Tuning a minibinder against a PaaX-like repressor domain

The target was the PaaX-like transcriptional repressor central Cas2-like domain-containing protein from the Parcubacteria group, possibly just one domain of it: MNKRSSQPLTKVILALIRDLGESVVDFGKLWSAIASRYGSAYGRGGRGYVAELKKIHNQAELRRKLSELQRRKYIDIHRVGNKFSLELTEKGRSYNQARTWRESLPHRKGWFTVVVFDIPEQMSVERRLWRKMLKVGGFKKLQQSVWVSQLNSYDVVANFIRSAKVGKWVNVYQATDFLISPK

The starting design was a 69-residue minibinder: SKELIEKIIDLVADIHDKNREEIEKTFNEVAKENGGSSDEEDERFDEFEEEMYQLVDDVLKLLEEIKNA

Folding the sequences together gives this model.
Amino acid sequence: MNKRSSQPLTKVILALIRDLGESVVDFGKLWSAIASRYGSAYGRGGRGYVAELKKIHNQAELRRKLSELQRRKYIDIHRVGNKFSLELTEKGRSYNQARTWRESLPHRKGWFTVVVFDIPEQMSVERRLWRKMLKVGGFKKLQQSVWVSQLNSYDVVANFIRSAKVGKWVNVYQATDFLISPK
Amino acid sequence: SKELIEKIIDLVADIHDKNREEIEKTFNEVAKENGGSSDEEDERFDEFEEEMYQLVDDVLKLLEEIKNA
């Protein structure tokens, strides 16, 4: 499991902030919302996944995790008296999008989702964000600008490419019969 | 004391955040002036950025452990 960026708590908090919108919350409300997602975490990661979510025992530990996410540029935190408003950054929204790719069911044996891109050198910020999305989404670099995943994420990636209108630079394929099997 | 450790935690986080923001801004400005950046330059910057985040997280975790000891 990846160290900090792939922790179940990161996934739960960023998805929760998307769902809360611009609501102003306090620790109790936020903690209750996190706790209510234990069922989903259990189904996807078992007892170990739930154990990670339970590591936060008090308000200070939750604040530390939120500060970590803010420091890593996933969220912005705006204080309103003794409450706060949480907002996703572009990196946070991209993380949530890419998580839907990683949650795809595996392809059948021998089949892969392949992403190929040729993003202009002038678009360095966009290229870097795209690579981060691919990593979060369960893709591994096969070669320069060619990334592959055993997950059946073709449809959700294709939908993203169309909605983000990046098809000029990015394409996605379902592929099989590799001479050298990706691994 | 715990209050002093809390101040140190805040200062370390603030200094790191400001320095990293300036480094990223400089990278983006140089890339823009050069007509873009190569894949290798982007990957090297991403690795550096993750190393900086990991270092700060490790330091803050150690400070938190000292505070709670």

The site was strongly basic. One patch held the target's Arg64, Arg71, Arg72 and Lys73, with the acidic Glu68 among them, and another held Arg127, Arg128, Arg131, Lys132 and Lys141. The binder met both with two acid-rich helices and their connecting loop. Structures and binding changes alike were computed, not measured in the lab. Each variant was built on the incumbent, the best design so far.

The first variant put tryptophan in place of Arg20, glutamate in place of Asp46 and phenylalanine in place of Tyr53. Predicted binding was equivalent, and the starting design stayed. Position 20 no longer held a positive charge near the target's Lys73, position 46 traded a salt bridge with the target's Lys132 for bridges with Arg131 and Lys135, and ring 53 added packing on the target's Arg71. The binder's Asp57, however, lost its bridge to the target's Arg72, so gains and losses may have cancelled.

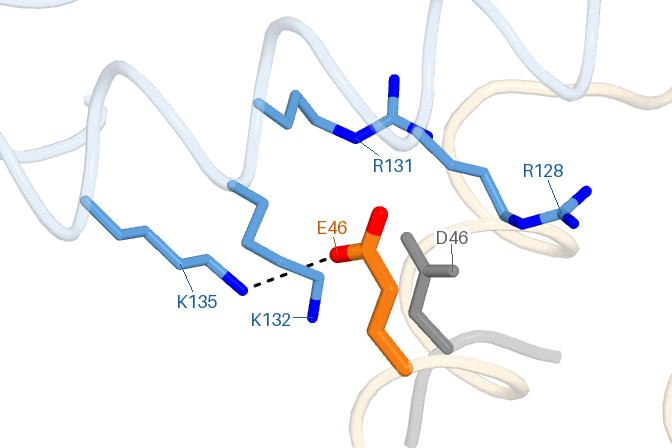
Glutamate in place of Asp46 near the target's Arg128, Arg131, Lys132 and Lys135, with the old side chain gray, the new one orange and target residues blue. These views use one predicted model apiece and draw its polar contacts as dashes; the text goes by what most predictions agree on, which may be fewer bonds.

Lysine in place of Asp39, proline in place of Asp42 and aspartate in place of Glu43 made a poorer predicted binder than the incumbent. The original acids, early in the second helix, had paired with the target's Arg127, Arg131 and Lys141, and the variant found no reliable placement. A reversed charge and a helix-breaking proline were both plausible culprits.

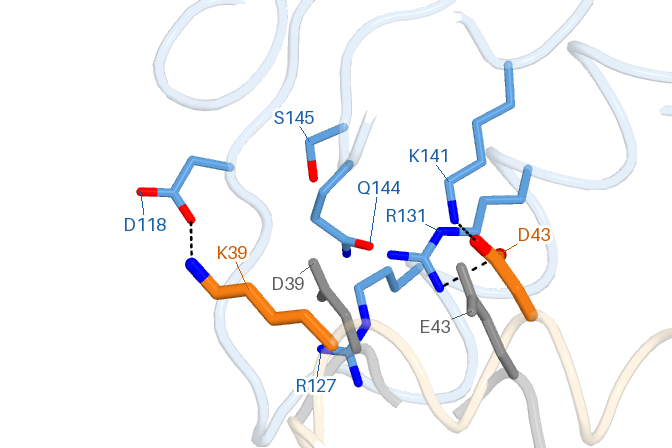
Lysine in place of Asp39 and aspartate in place of Glu43, near the target's Arg127, Arg131 and Lys141.

Next came phenylalanine in place of Tyr53 and lysine in place of Val56. The predicted call was enhanced binding, and this became the incumbent. Val56 had only grazed the target's Arg71, whereas lysine formed a salt bridge with Glu68, the acid within that basic patch. Ring 53 kept the target's Arg72 and added Gln7 and Glu68. The binder also shifted, giving up some contact with the target's Arg128 while its Asp10 reached the target's Arg64. Credit belonged to the pair.

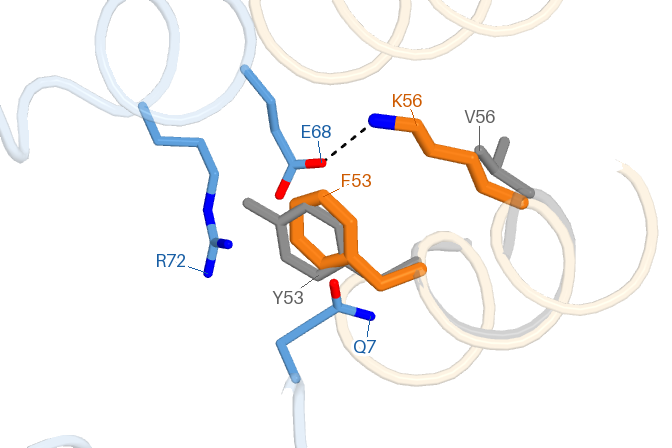
Phenylalanine in place of Tyr53 and lysine in place of Val56 beside the target's Gln7, Glu68 and Arg72, with the old binder laid onto the new pose.

Tyrosine in place of Asp42 produced looser predicted binding than the incumbent. Aspartate had bridged the target's Arg127, Arg128 and Arg131, but tyrosine only rested against Arg128. The binder moved, and its Glu21 lost the target's Lys73. The ring may have been too bulky for this cluster of arginines.

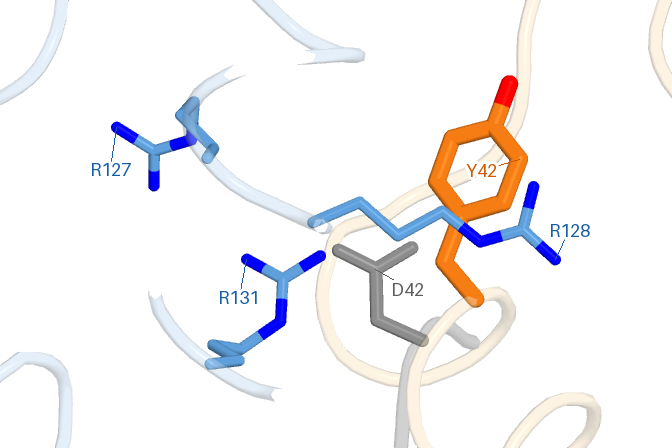
Tyrosine in place of Asp42, with the target's Arg127, Arg128 and Arg131.

Glutamate in place of Asp17 and tryptophan in place of Phe53 made a far poorer predicted binder, with no dependable docking arrangement. Both original residues had lain against the target's Glu68, and both replacements were larger. Crowding was a reasonable guess, though neither was tested alone.

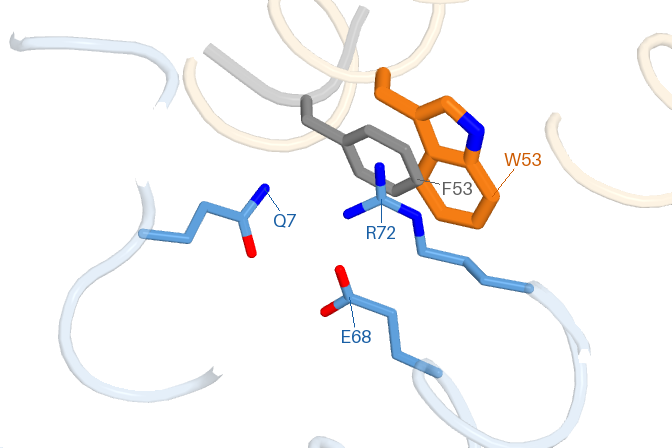
Tryptophan in place of Phe53, with the target's Gln7, Glu68 and Arg72.

For glutamine in place of Asp14 and asparagine in place of Asp42, the predicted call was sharply reduced binding. Asp14 had only skimmed the target's Arg71, while Asp42 had paired with the arginines around Arg128. Both substitutions removed negative charge facing a positive surface, but without a credible complex the cause remained uncertain.

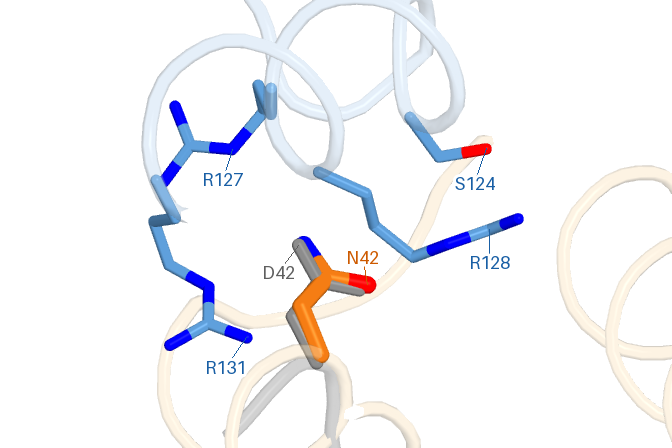
Asparagine in place of Asp42, with the target's Ser124, Arg127, Arg128 and Arg131.

Proline in place of Glu47 produced much looser predicted binding and no settled pose. Glu47 had made no consistent contact with the target, so the damage was probably structural. Proline lacks the backbone hydrogen that helical bonding needs, and this one sat well inside the second helix.

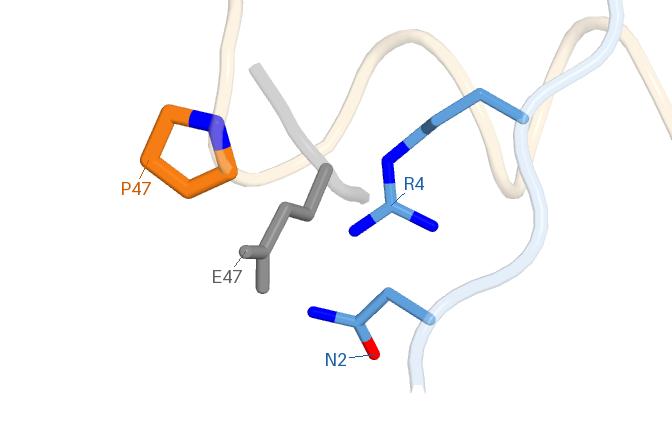
Proline in place of Glu47 near the target's Asn2 and Arg4, with the variant laid onto the earlier design's pose.

Glutamine in place of Glu21, histidine in place of Glu47 and lysine in place of Glu50 made an equivalent predicted binder, and the incumbent stayed. Position 21 exchanged salt bridges with the target's Arg71 and Lys73 for hydrogen bonds and packing with Arg71. His47 stayed clear of the target, and Lys50 touched the target's Ser5. Elsewhere, contacts with the target's Arg127 gave way to bridges with Lys135 and Lys141, apparently an even trade.

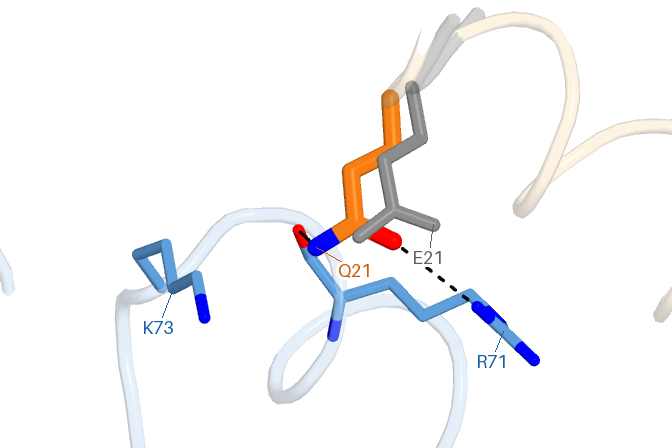
Glutamine in place of Glu21, with the target's Arg71 and Lys73.

Then came tyrosine in place of Asp42 and histidine in place of Phe53. The prediction was a large loss of binding, with no trustworthy pose. Tyrosine had already hurt on its own. The deeper drop suggested that a smaller, more polar ring at 53 also replaced phenylalanine's packing on the target's Gln7, Glu68 and Arg72 poorly.

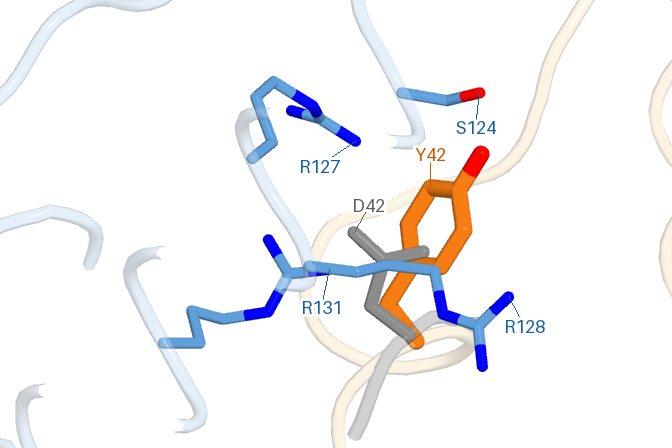
Tyrosine in place of Asp42, with the target's Ser124, Arg127, Arg128 and Arg131.

Histidine in place of Glu24, in the first helix, produced far looser predicted binding, and the variant could not be placed with confidence. Glu24 had merely brushed the target's Lys91 in the incumbent, so its contacts did not explain the loss.

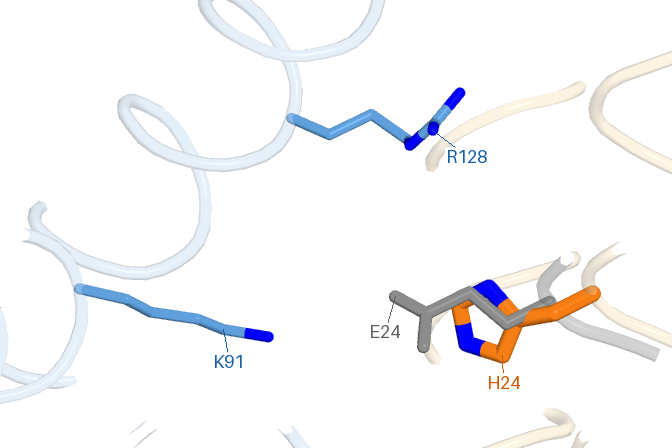
Histidine in place of Glu24, with the target's Lys91 and Arg128.

Glutamate in place of Asp46, this time alone, made a better predicted binder and became the incumbent. Aspartate had hardly reached the target's Arg131 and Lys132. Glutamate, one carbon longer, packed against Arg128 and bridged Arg131 and Lys135. The same charge with more reach seemed to outweigh some packing lost by the binder's Asp42 and Glu43.

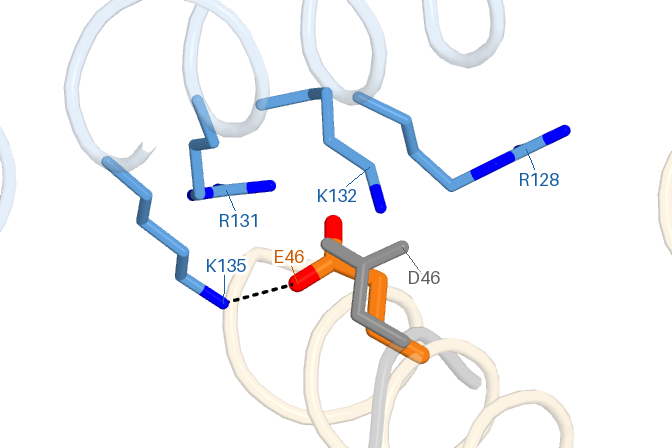
Glutamate in place of Asp46, with the target's Arg128, Arg131, Lys132 and Lys135.

For arginine in place of Lys56, the predicted call was greatly reduced binding. Arginine kept the salt bridge to the target's Glu68 and added packing there, so the local contacts offered little explanation. The binder's Lys67 did end up near the target's Arg64, a possible source of repulsion.

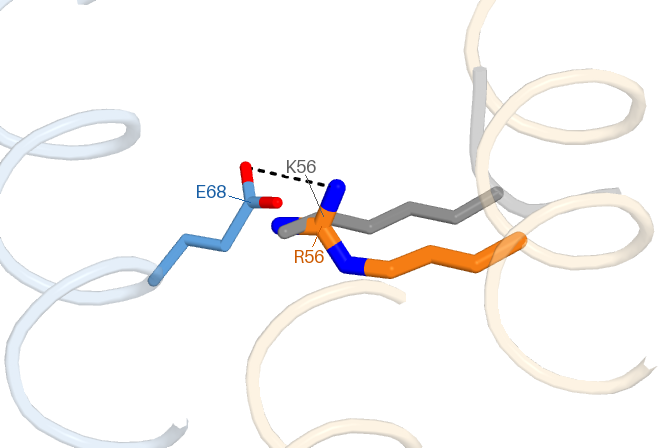
Arginine in place of Lys56, with the target's Glu68.

Tryptophan in place of Arg20, threonine in place of Asp42 and lysine in place of Glu47 produced tighter predicted binding, and all three were carried forward. Trp20 lightly touched the target's Arg71 and Arg72, removing a positive charge from beside Arg72, which now bridged to the binder's Glu49. Thr42 gave up aspartate's salt bridges but still packed on the target's Arg128, while Lys47 made no lasting contact. No single substitution could claim the gain, but an acid at 42 was evidently dispensable in this setting.

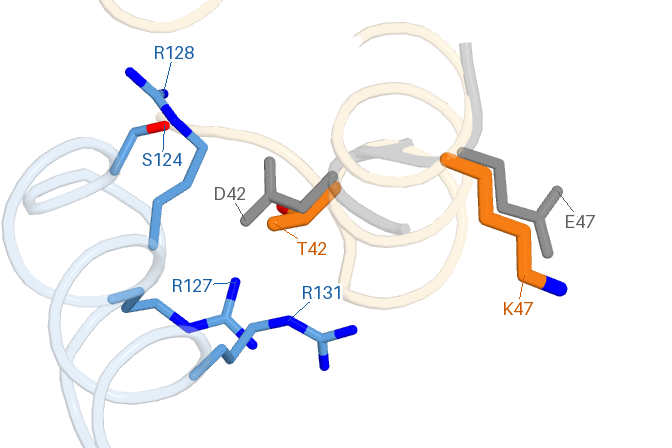
Threonine in place of Asp42 and lysine in place of Glu47, with the target's Ser124, Arg127, Arg128 and Arg131.

Aspartate in place of Asn28 and valine in place of Lys56 made a much poorer predicted binder. Position 28 turned a hydrogen bond with the target's Arg128 into a salt bridge and touched Val125, but valine lost the link to the target's Glu68. That loss was the likelier cause, although the pair was not separated.

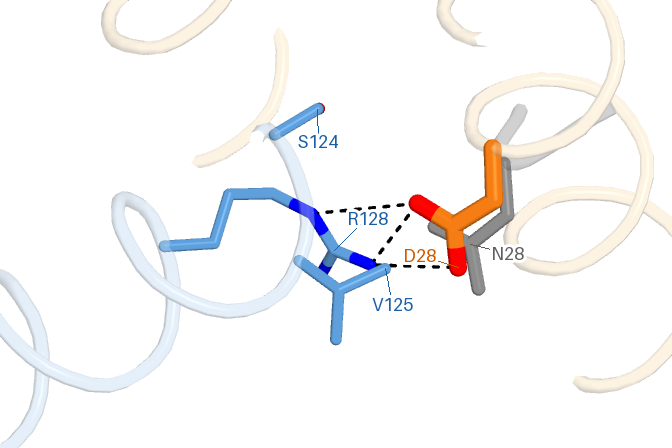
Aspartate in place of Asn28, with the target's Ser124, Val125 and Arg128.

Next came histidine in place of Phe27 and leucine in place of Phe53. The predicted call was reduced binding. His27 scarcely met the target's Arg128, where phenylalanine had packed, and Leu53 kept the target's Arg72 but lost Glu68. Broad, nonpolar rings probably lay better along these long side chains.

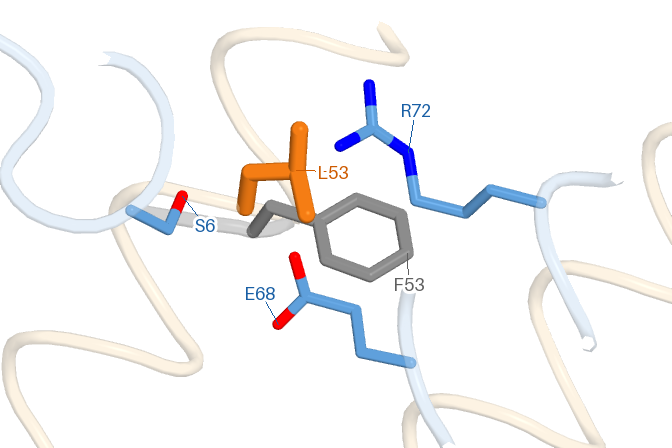
Leucine in place of Phe53, with the target's Ser6, Glu68 and Arg72.

Lysine in place of Glu49 produced far looser predicted binding, with no convincing pose. Glu49 had formed a salt bridge with the target's Arg72, so reversing its charge probably turned attraction into repulsion.

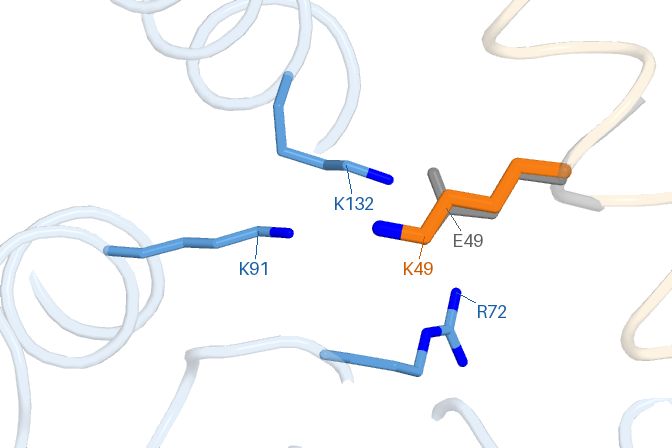
Lysine in place of Glu49 near the target's Arg72, Lys91 and Lys132, with the variant laid onto the earlier design's pose.

The best design overall carried Trp20, Thr42, Glu46, Lys47, Phe53 and Lys56. Its interface was modelled with confidence, and it was predicted to bind far better than the start: SKELIEKIIDLVADIHDKNWEEIEKTFNEVAKENGGSSDEETERFEKFEEEMFQLKDDVLKLLEEIKNA

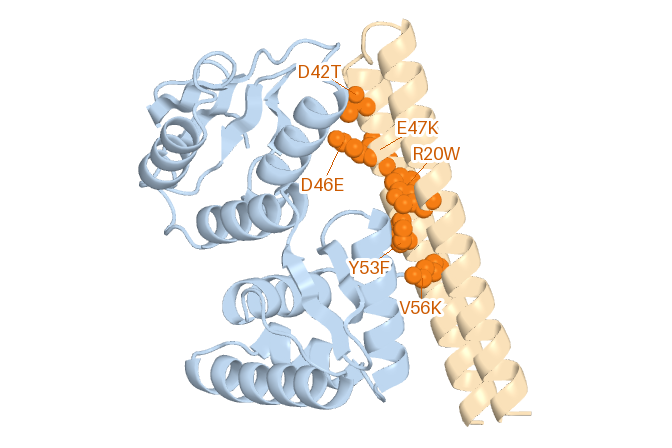
The whole final complex, with the target pale blue, the binder pale orange and side chains that differ from the start as orange spheres.

For this target, the predictions favored acids able to reach its basic side chains: binder Glu46 for the target's Arg131 and Lys135, Glu49 for Arg72, and Glu24 near Arg128. Binder Asp39 and Glu43 held the target's Arg127, Arg131 and Lys141 between them, while acids at 6, 10, 14, 21 and 64 lined the target's Arg64, Arg71 and Lys73, though none of these was changed alone. Opposite the target's Glu68, the preference was specifically lysine at binder position 56. Phenylalanine at 27 and 53 supplied packing against the target's Arg128 and Arg72, and position 42 accepted a compact aspartate or threonine, although asparagine fared badly in its one pairing.

The predictions argued against proline in the second helix, tyrosine at 42, histidine at 24, lysine at 49 and arginine at 56. Variants with tryptophan, histidine or leucine at 53 also fell behind, always alongside another substitution. Overall they favored a mostly acidic face with flat aromatic packing and a lysine placed to meet the target's Glu68.